User: The target is a DNA-binding transcriptional regulator of the HxlR family, from Methanolobus, and the binder is an antibody Fv. Residues are numbered sequentially along each chain.
Target sequence: MMKSLIDVVFMSEKRKDVLLLLQDGTKEMKVILETLNTTRQALLPQIRILEEHHLVTDSDDTYELTTIGKLIVNDMVSVLSILNVFDVDVDYWGTRNLDFIPSHLLRR
Starting heavy and light chains: VH: QVQLQESGPELVKPGASVKISCKASGYTFTDYYISWVKQSNGKSLEWIGIIDPENGQTNYNQKFKGKATLTVDQASSTAYMQLNSLTSEDSAVYYCVREDVNLVAFDYWGQGTTLTVSS VL: DIVLTQSPSSIYASLGERVTLTCKASQDINRYLNWFQQKPGKSPKTLIYRASKLFDGVPSRFSGGGSGQDYSLTISSLEFEDIGIYYCLQILEDPLTFGGGTRLEIK

The two are predicted to dock like this:
Amino acid sequence: MMKSLIDVVFMSEKRKDVLLLLQDGTKEMKVILETLNTTRQALLPQIRILEEHHLVTDSDDTYELTTIGKLIVNDMVSVLSILNVFDVDVDYWGTRNLDFIPSHLLRR
Amino acid sequence: QVQLQESGPELVKPGASVKISCKASGYTFTDYYISWVKQSNGKSLEWIGIIDPENGQTNYNQKFKGKATLTVDQASSTAYMQLNSLTSEDSAVYYCVREDVNLVAFDYWGQGTTLTVSS
Amino acid sequence: DIVLTQSPSSIYASLGERVTLTCKASQDINRYLNWFQQKPGKSPKTLIYRASKLFDGVPSRFSGGGSGQDYSLTISSLEFEDIGIYYCLQILEDPLTFGGGTRLEIK
Repeated sequence: MMKSLIDVVFMSEKRKDVLLLLQDGTKEMKVILETLNTTRQALLPQIRILEEHHLVTDSDDTYELTTIGKLIVNDMVSVLSILNVFDVDVDYWGTRNLDFIPSHLLRR
Repeated sequence: QVQLQESGPELVKPGASVKISCKASGYTFTDYYISWVKQSNGKSLEWIGIIDPENGQTNYNQKFKGKATLTVDQASSTAYMQLNSLTSEDSAVYYCVREDVNLVAFDYWGQGTTLTVSS
Repeated sequence: DIVLTQSPSSIYASLGERVTLTCKASQDINRYLNWFQQKPGKSPKTLIYRASKLFDGVPSRFSGGGSGQDYSLTISSLEFEDIGIYYCLQILEDPLTFGGGTRLEIK
């Protein structure tokens, strides 16, 4: 049974990091391994899951986001930014009446 | 030219240890992984393990844990495999092989080291 | 462990014939498969990576294909220098595993 996209994107730190790394363009395997400080044996099974769900594809010995992958990653960055802001003190932010979040806090 | 030069053939007695070398030339040694492969009876191939020469990190086939130890010497661009507690079942040809990380492929093979364990 | 089953175990073919070898994996390996040639008395030489991509210097009569669990190597027109044993290797998961080989001989 295939995993849900929520599980694929958010249940593995390694898959999340790959998606974020590929946001700014194609990457060779060596670059991915060095940037994420991991091994081929640990990474390839995760890359396979991303390819199986059509979020990542290979081209000319490099890896890149698919169109669907780009759409998901773009919104994922926004969600992660908001989560980081609120994780600092969730009780403080959760008890405020927030009409908006100042944009400079979302750059964290 | 990329070349992996292995040490010469070994004839050893049961219970001994041997250390096979694999000297790399023609490329930047730390940019590629090195795997070791056992070929038995001139046909059957088994992966022993892999080492990253940049940091010495290894991963072994569980079947060969305790039997084989992989190391590198960056200064001499040489990979080593030590085989311990030799038995006649360890008689085989042993290859070092380079893995191109980006292609995810074994691209260049050593000439092989023949090990004969005989009482 | 992922098991690779190669067939046939031996091929006996004429010069100029089209020859196809197969490699079946026990699970989906997402095209992370190499093909090697080992000529008599020699060390292996890699022909194909990622199931279908040729290494530099490999003659264009060699081609690879397949996906999922089912892979093939084709020699479009057999030549004398193609004699040897051909192996597949899956490089997706540890332990890395090889097929049992296909021996190719000329009639």
Every structure and every outcome discussed here is a model's prediction, and none has been tested in the laboratory. The starting design is the first incumbent. What happens with heavy-chain Tyr33Glu in CDR-H1, plus Val101Ile and Val104Pro in CDR-H3?

Expert: This variant is predicted to destabilize the complex, so the incumbent stays. In the incumbent, heavy-chain Tyr33 only grazes the target's Leu33 and Arg40, Val101 packs against Lys30, and Val104 covers Met29. With the edits, the model finds no pose it trusts, so no new contacts can be read. A charged Glu33 beside greasy Leu33 may be unwelcome, but three edits together leave the cause open.

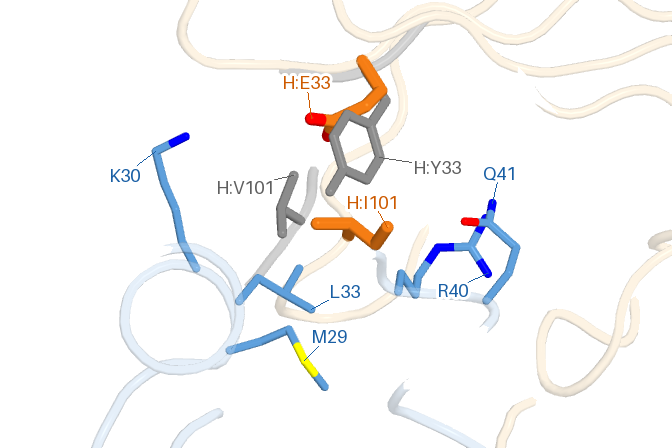
Heavy-chain Tyr33Glu and Val101Ile laid onto the earlier pose, old side chains gray and new ones orange, with the target's Met29, Lys30, Leu33, Arg40 and Gln41 in blue. These views use one predicted model apiece and draw its polar contacts as dashes; the text goes by what most predictions agree on, which may be fewer bonds.

User: What about heavy-chain Ile50Val in CDR-H2 with light-chain Tyr32Arg in CDR-L1 and Leu92Tyr in CDR-L3?

Expert: The model expects a less stable complex, and nothing is carried forward. Light-chain Tyr32 lies on the target's Leu44 and hydrogen-bonds to Tyr63, while light-chain Leu92 packs on Leu44 and Arg48. Heavy-chain Ile50 makes only slight contact with Arg40. The variant yields no dependable pose. One plausible reason is that Arg32 sets a charge against nonpolar Leu44, though the edits are not separated.

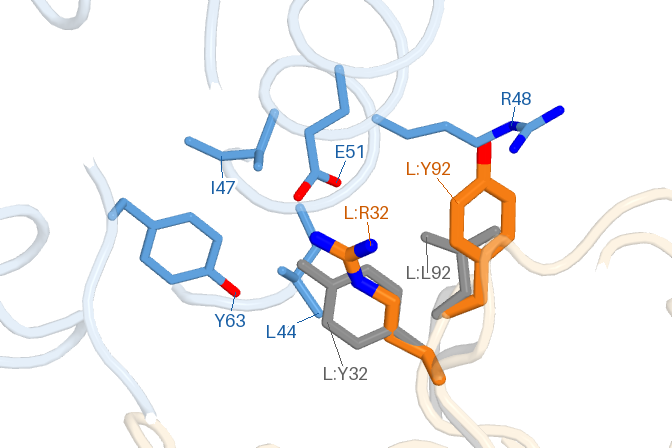
Light-chain Tyr32Arg and Leu92Tyr laid onto the earlier pose, with the target's Leu44, Ile47, Arg48, Glu51 and Tyr63.

User: Staying in CDR-L3, how do light-chain Ile91Asp and Glu93Gly fare?

Expert: Together they are predicted to destabilize the complex, and the incumbent holds. Light-chain Ile91 hydrogen-bonds to the target's Arg40 through its backbone, and Glu93 just brushes Pro45. After the edits, no reliable placement emerges. Asp91 still has a backbone, so the listed contacts don't explain the loss.

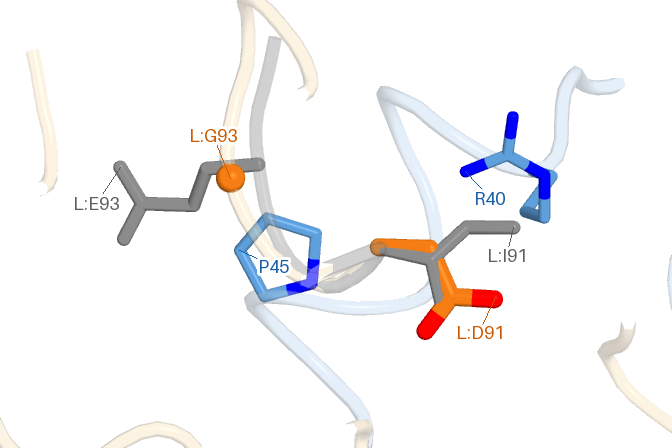
Light-chain Ile91Asp and Glu93Gly laid onto the earlier pose, with the target's Arg40 and Pro45.

User: Now heavy-chain Tyr33Ile in CDR-H1 and Asn102Tyr in CDR-H3?

Expert: Again the prediction is a destabilized complex, so neither edit is kept. Heavy-chain Asn102 is busy: its side chain hydrogen-bonds to the target's Glu28 and to the backbone of Met29 and Lys30. Tyr33 has only light contact with Leu33 and Arg40. The variant has no trustworthy pose. Tyr102 is bulkier and lacks the amide, which probably costs those hydrogen bonds, but Tyr33Ile could contribute.

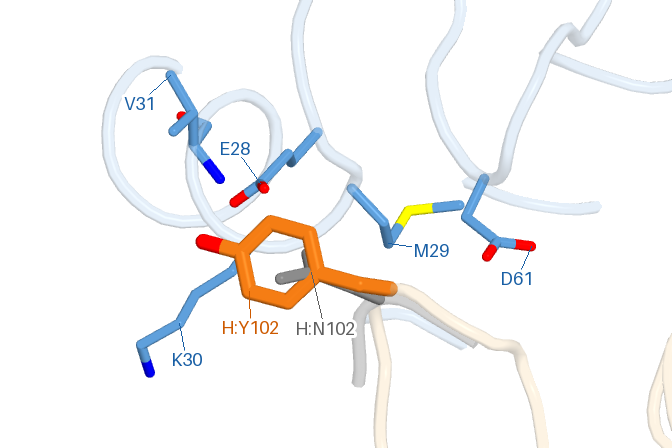
Heavy-chain Asn102Tyr laid onto the earlier pose, with the target's Glu28, Met29, Lys30, Val31 and Asp61.

User: And light-chain Glu93Val with Asp94Leu, both in CDR-L3?

Expert: That pair, too, is predicted to destabilize the complex, leaving the incumbent in place. Light-chain Asp94 packs on the target's Gln41, and Glu93 has a marginal contact with Pro45. The new side chains cannot be placed with confidence. Leu94 swaps a charged group for a nonpolar one beside polar Gln41, a possible but unproven cause.

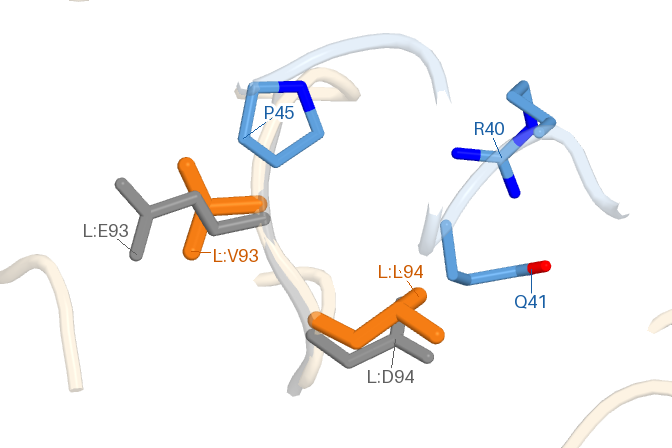
Light-chain Asp94Leu and Glu93Val laid onto the earlier pose, with the target's Arg40, Gln41 and Pro45.

User: Suppose the changes are smaller: heavy-chain Asn102Thr in CDR-H3 and light-chain Tyr32Phe in CDR-L1?

Expert: Even so, the complex is predicted to be destabilized, and the incumbent is unchanged. Heavy-chain Asn102 loses its amide, which serves the target's Glu28, Met29 and Lys30. Light-chain Phe32 keeps the aromatic ring that lies on Leu44 but has no hydroxyl for the hydrogen bond to Tyr63. Lost polar groups may be the reason, though the model gives no firm pose and the two edits can't be ranked.

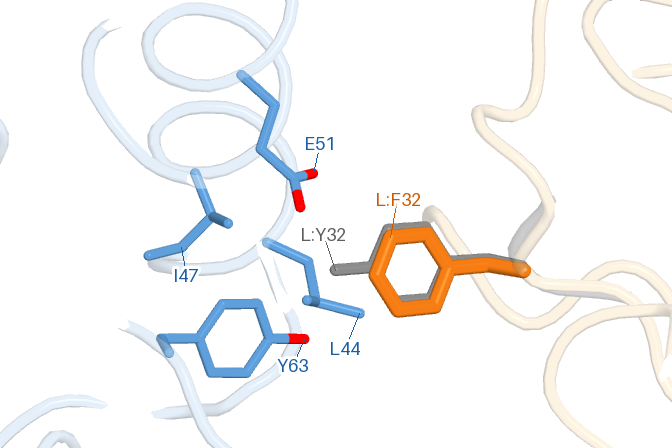
Light-chain Tyr32Phe laid onto the earlier pose, with the target's Leu44, Ile47, Glu51 and Tyr63.

User: Next, heavy-chain Val104Asn in CDR-H3 and light-chain Ser52Tyr in CDR-L2?

Expert: This variant is predicted to stabilize the complex, so both edits are carried forward in a new incumbent. Heavy-chain Val104 packed on the target's Met29; Asn104 instead hydrogen-bonds to Tyr63. Light-chain residue 52 has no steady target contact before or after. Elsewhere, light-chain Tyr32 gains a hydrogen bond to Glu51, while Ile91 loses its backbone bond to Arg40. The polar Asn104 likely helps, but Ser52Tyr came with it.

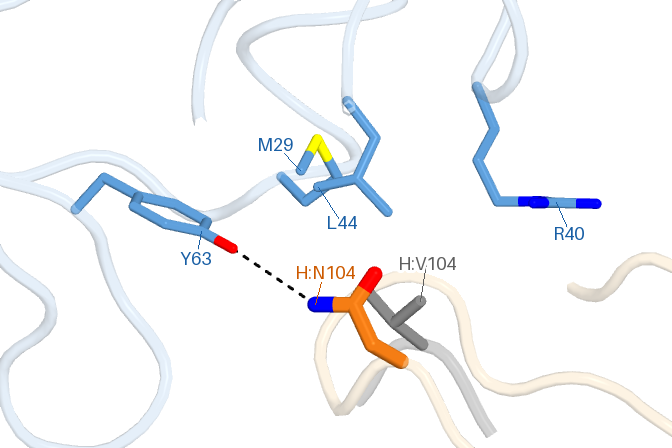
Heavy-chain Val104Asn, with the target's Met29, Arg40, Leu44 and Tyr63.

User: From that incumbent, what do heavy-chain Gln57Asp and light-chain Ala51Ser do, both in CDR2 loops?

Expert: Essentially nothing: predicted stability is about the same, and the incumbent is retained. Heavy-chain residue 57 skims the target's Thr39 as either Gln or Asp, and light-chain residue 51 has no lasting target contact in either form. With so little contact at stake, a flat result is unsurprising.

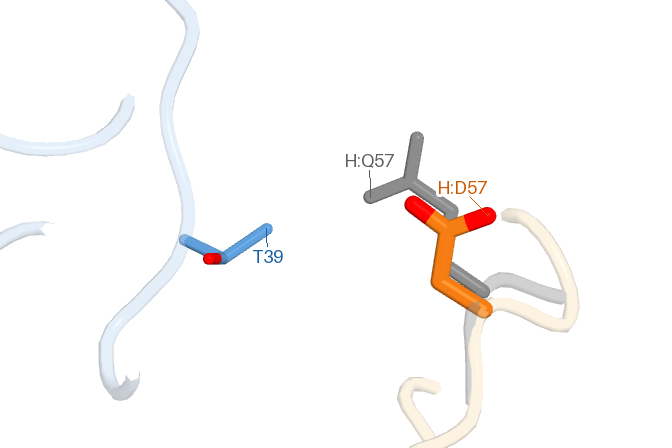
Heavy-chain Gln57Asp, with the target's Thr39.

User: What if heavy-chain Gln57Asp is paired with light-chain Leu92Met in CDR-L3?

Expert: This combination is predicted to destabilize the complex strongly, and it is set aside. Light-chain Leu92 packs on the target's Leu44 and Arg48; in the variant, neither edited residue has a dependable pose. Gln57Asp made little difference beside Ala51Ser, so suspicion falls on Leu92Met or on the pairing. The contacts don't settle it, since Met is also nonpolar and of similar size.

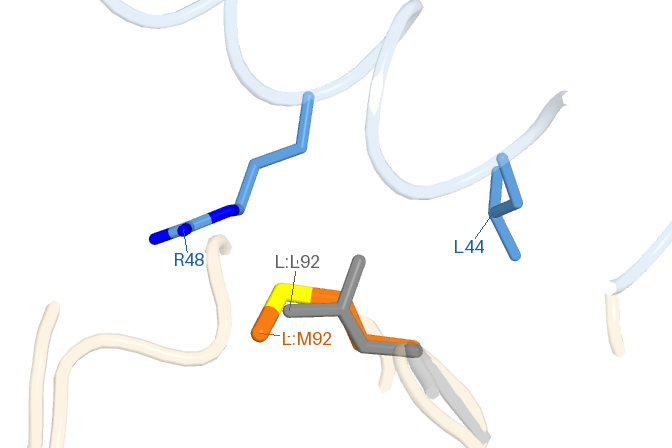
Light-chain Leu92Met laid onto the earlier pose, with the target's Leu44 and Arg48.

User: How about light-chain Asn30Glu in CDR-L1 and Asp94Ala in CDR-L3?

Expert: A large loss of stability is predicted, and the incumbent remains. Light-chain Asn30 packs on the target's Arg48 and hydrogen-bonds to Glu51. Asp94, in this incumbent, forms a salt bridge with Arg40 and packs on Gln41. No credible pose survives the edits. Charge is the likely theme: Glu30 would face like-charged Glu51, and Ala94 cannot pair with Arg40. Their shares are unknown.

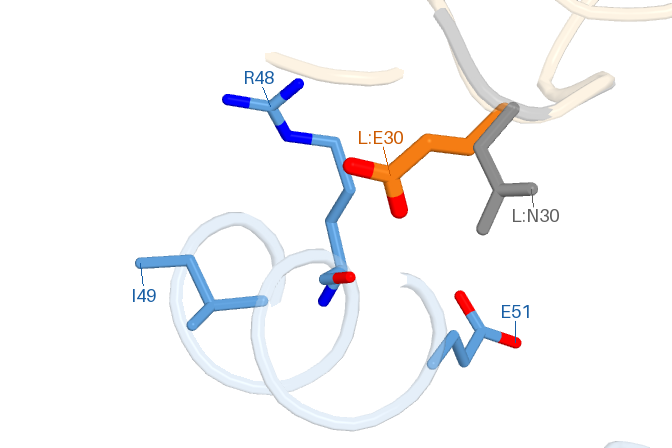
Light-chain Asn30Glu laid onto the earlier pose, with the target's Arg48, Ile49 and Glu51.

User: And heavy-chain Asn104Leu in CDR-H3 with light-chain Leu96Phe in CDR-L3?

Expert: The complex is predicted to be far less stable, so Asn104 stays. Its hydrogen bond to the target's Tyr63 is beyond a nonpolar Leu side chain, which may account for part of the drop. Light-chain Leu96 only grazes Arg40, and the larger Phe could also disturb the fit. The model offers no pose to decide between them.

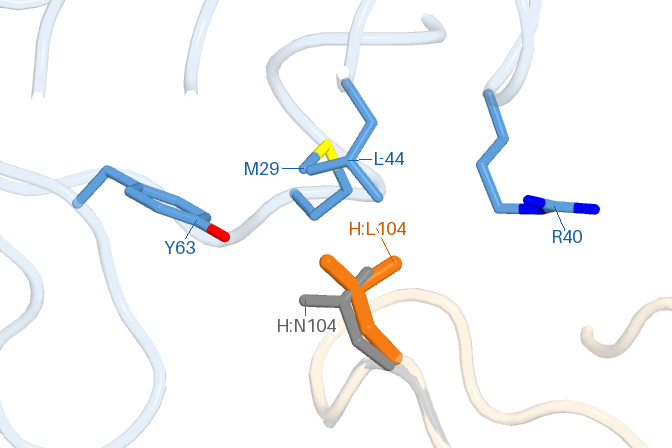
Heavy-chain Asn104Leu laid onto the earlier pose, with the target's Met29, Arg40, Leu44 and Tyr63.

User: Consider three edits: heavy-chain Val101Ile and Phe106Leu in CDR-H3, and light-chain Leu92Met in CDR-L3.

Expert: They are predicted to stabilize the complex by a large margin, and all three are carried forward. Heavy-chain Val101 packed on the target's Lys30, Leu33 and Arg40; Ile101 adds Met29 and Leu44, as a larger nonpolar side chain plausibly would. Light-chain Met92 keeps Arg48, adds a backbone hydrogen bond to it, and gives up Leu44. Heavy-chain residue 106 has no steady contact either way. Heavy-chain Asn104 also gains a hydrogen bond to Arg48, while light-chain Asn30 loses its bond to Glu51. No single edit can take the credit.

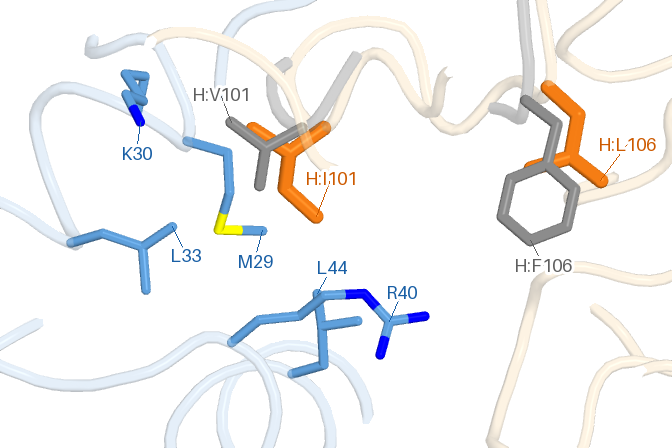
Heavy-chain Val101Ile and Phe106Leu, with the target's Met29, Lys30, Leu33, Arg40 and Leu44.

User: Against this incumbent, what about heavy-chain Leu103Lys and Asn104Thr in CDR-H3, with light-chain Met92Ile in CDR-L3?

Expert: The variant is predicted to destabilize the complex, so none of these edits is adopted. Heavy-chain Lys103 does gain a salt bridge with the target's Asp61, where Leu103 merely packed. But Thr104 loses the hydrogen bonds Asn104 made to Arg48 and Tyr63, and Ile92 keeps its packing on Arg48 without the backbone hydrogen bond. Heavy-chain Tyr33 and Ile50 also lose their packing on Arg40. The new salt bridge apparently doesn't make up for these losses.

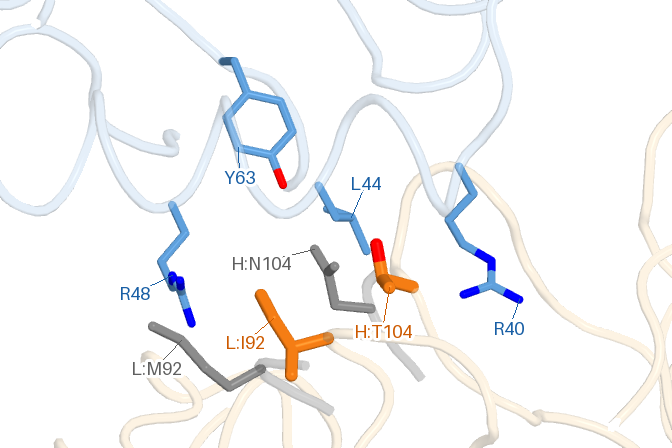
Heavy-chain Asn104Thr and light-chain Met92Ile, with the target's Arg40, Leu44, Arg48 and Tyr63.

User: Try heavy-chain Asn102Met in CDR-H3, light-chain Tyr49Gly in the framework and light-chain Ile91Leu in CDR-L3.

Expert: Predicted stability falls sharply, and the incumbent stands. Heavy-chain Met102 has no amide to hydrogen-bond to the target's Glu28 and the backbone of Met29 and Lys30. Light-chain Gly49 has no side chain to replace Tyr49's packing and hydrogen bond at Asp61. Ile91 bonds to Arg48 through its backbone, which Leu also has. Lost polar contacts are a reasonable suspect, but no solid pose confirms it.

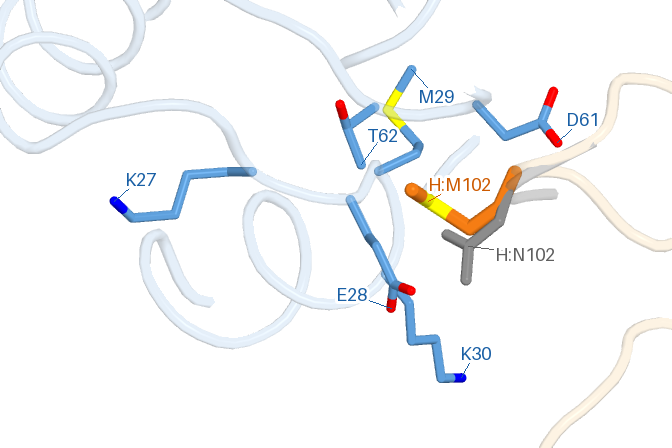
Heavy-chain Asn102Met laid onto the earlier pose, with the target's Lys27, Glu28, Met29, Lys30, Asp61 and Thr62.

User: And heavy-chain Asp31Lys in CDR-H1, with light-chain Tyr32Gly in CDR-L1 and Tyr49Phe in the framework?

Expert: This, too, is predicted to be strongly destabilizing, and the edits are dropped. Light-chain Tyr32 now hydrogen-bonds to the target's Arg48, Glu51 and Tyr63, all out of reach for Gly. Phe49 lacks the hydroxyl that Tyr49 offers Asp61, and heavy-chain Lys31 would bring like charge near Lys30. Any of these could matter; the model gives no reliable pose to tell them apart.

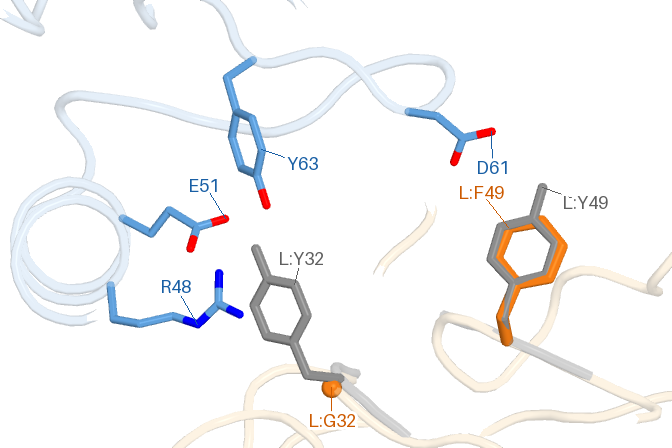
Light-chain Tyr32Gly and Tyr49Phe laid onto the earlier pose, with the target's Arg48, Glu51, Asp61 and Tyr63.

User: Which design is best overall, and how does it differ from the start?

Expert: The best is the incumbent carrying heavy-chain Val101Ile, Val104Asn and Phe106Leu with light-chain Ser52Tyr and Leu92Met. It is predicted to be far more stable in complex than the start, with moderate confidence in the modelled interface.
Final heavy and light chains: VH: QVQLQESGPELVKPGASVKISCKASGYTFTDYYISWVKQSNGKSLEWIGIIDPENGQTNYNQKFKGKATLTVDQASSTAYMQLNSLTSEDSAVYYCVREDINLNALDYWGQGTTLTVSS VL: DIVLTQSPSSIYASLGERVTLTCKASQDINRYLNWFQQKPGKSPKTLIYRAYKLFDGVPSRFSGGGSGQDYSLTISSLEFEDIGIYYCLQIMEDPLTFGGGTRLEIK

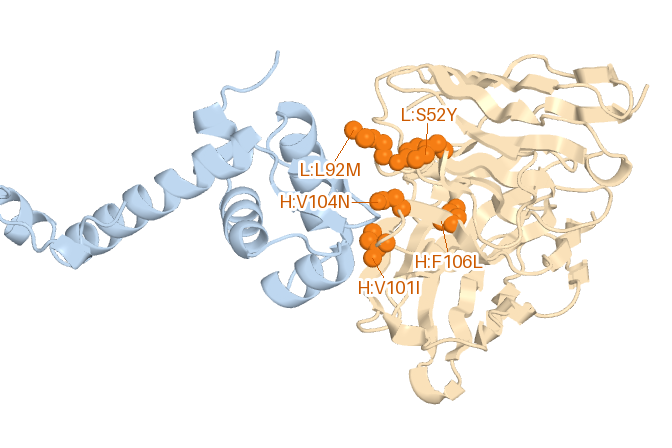
The whole final complex, target pale blue and binder pale orange, with side chains that differ from the start shown as orange spheres.

User: So what does this target want from a binder?

Expert: The predictions favor a nonpolar heavy-chain residue 101 over the target's Met29, Lys30, Leu33, Arg40 and Leu44, with Ile preferred in the company it kept. They favor Asn at heavy-chain 102 for Glu28 and the neighboring backbone; Tyr, Thr and Met all came with losses. At heavy-chain 104 they favor Asn, which reaches Arg48 and Tyr63; variants with Pro, Leu or Thr there did worse.

On the light chain, they favor keeping Tyr32 and Tyr49, where both ring and hydroxyl seem useful, and an acidic Asp94 facing Arg40. Arg50 and Lys53 suit acidic Asp58 and Asp61, though neither was varied. Position 92 depends on context: Met appears in both a strongly worse variant and the best one.

What to avoid is like charge near Lys30 or Glu51, and nonpolar replacements where a side chain hydrogen-bonds. Most edits were tested in groups, so these are leanings rather than rules, and whether any of these designs binds is unknown.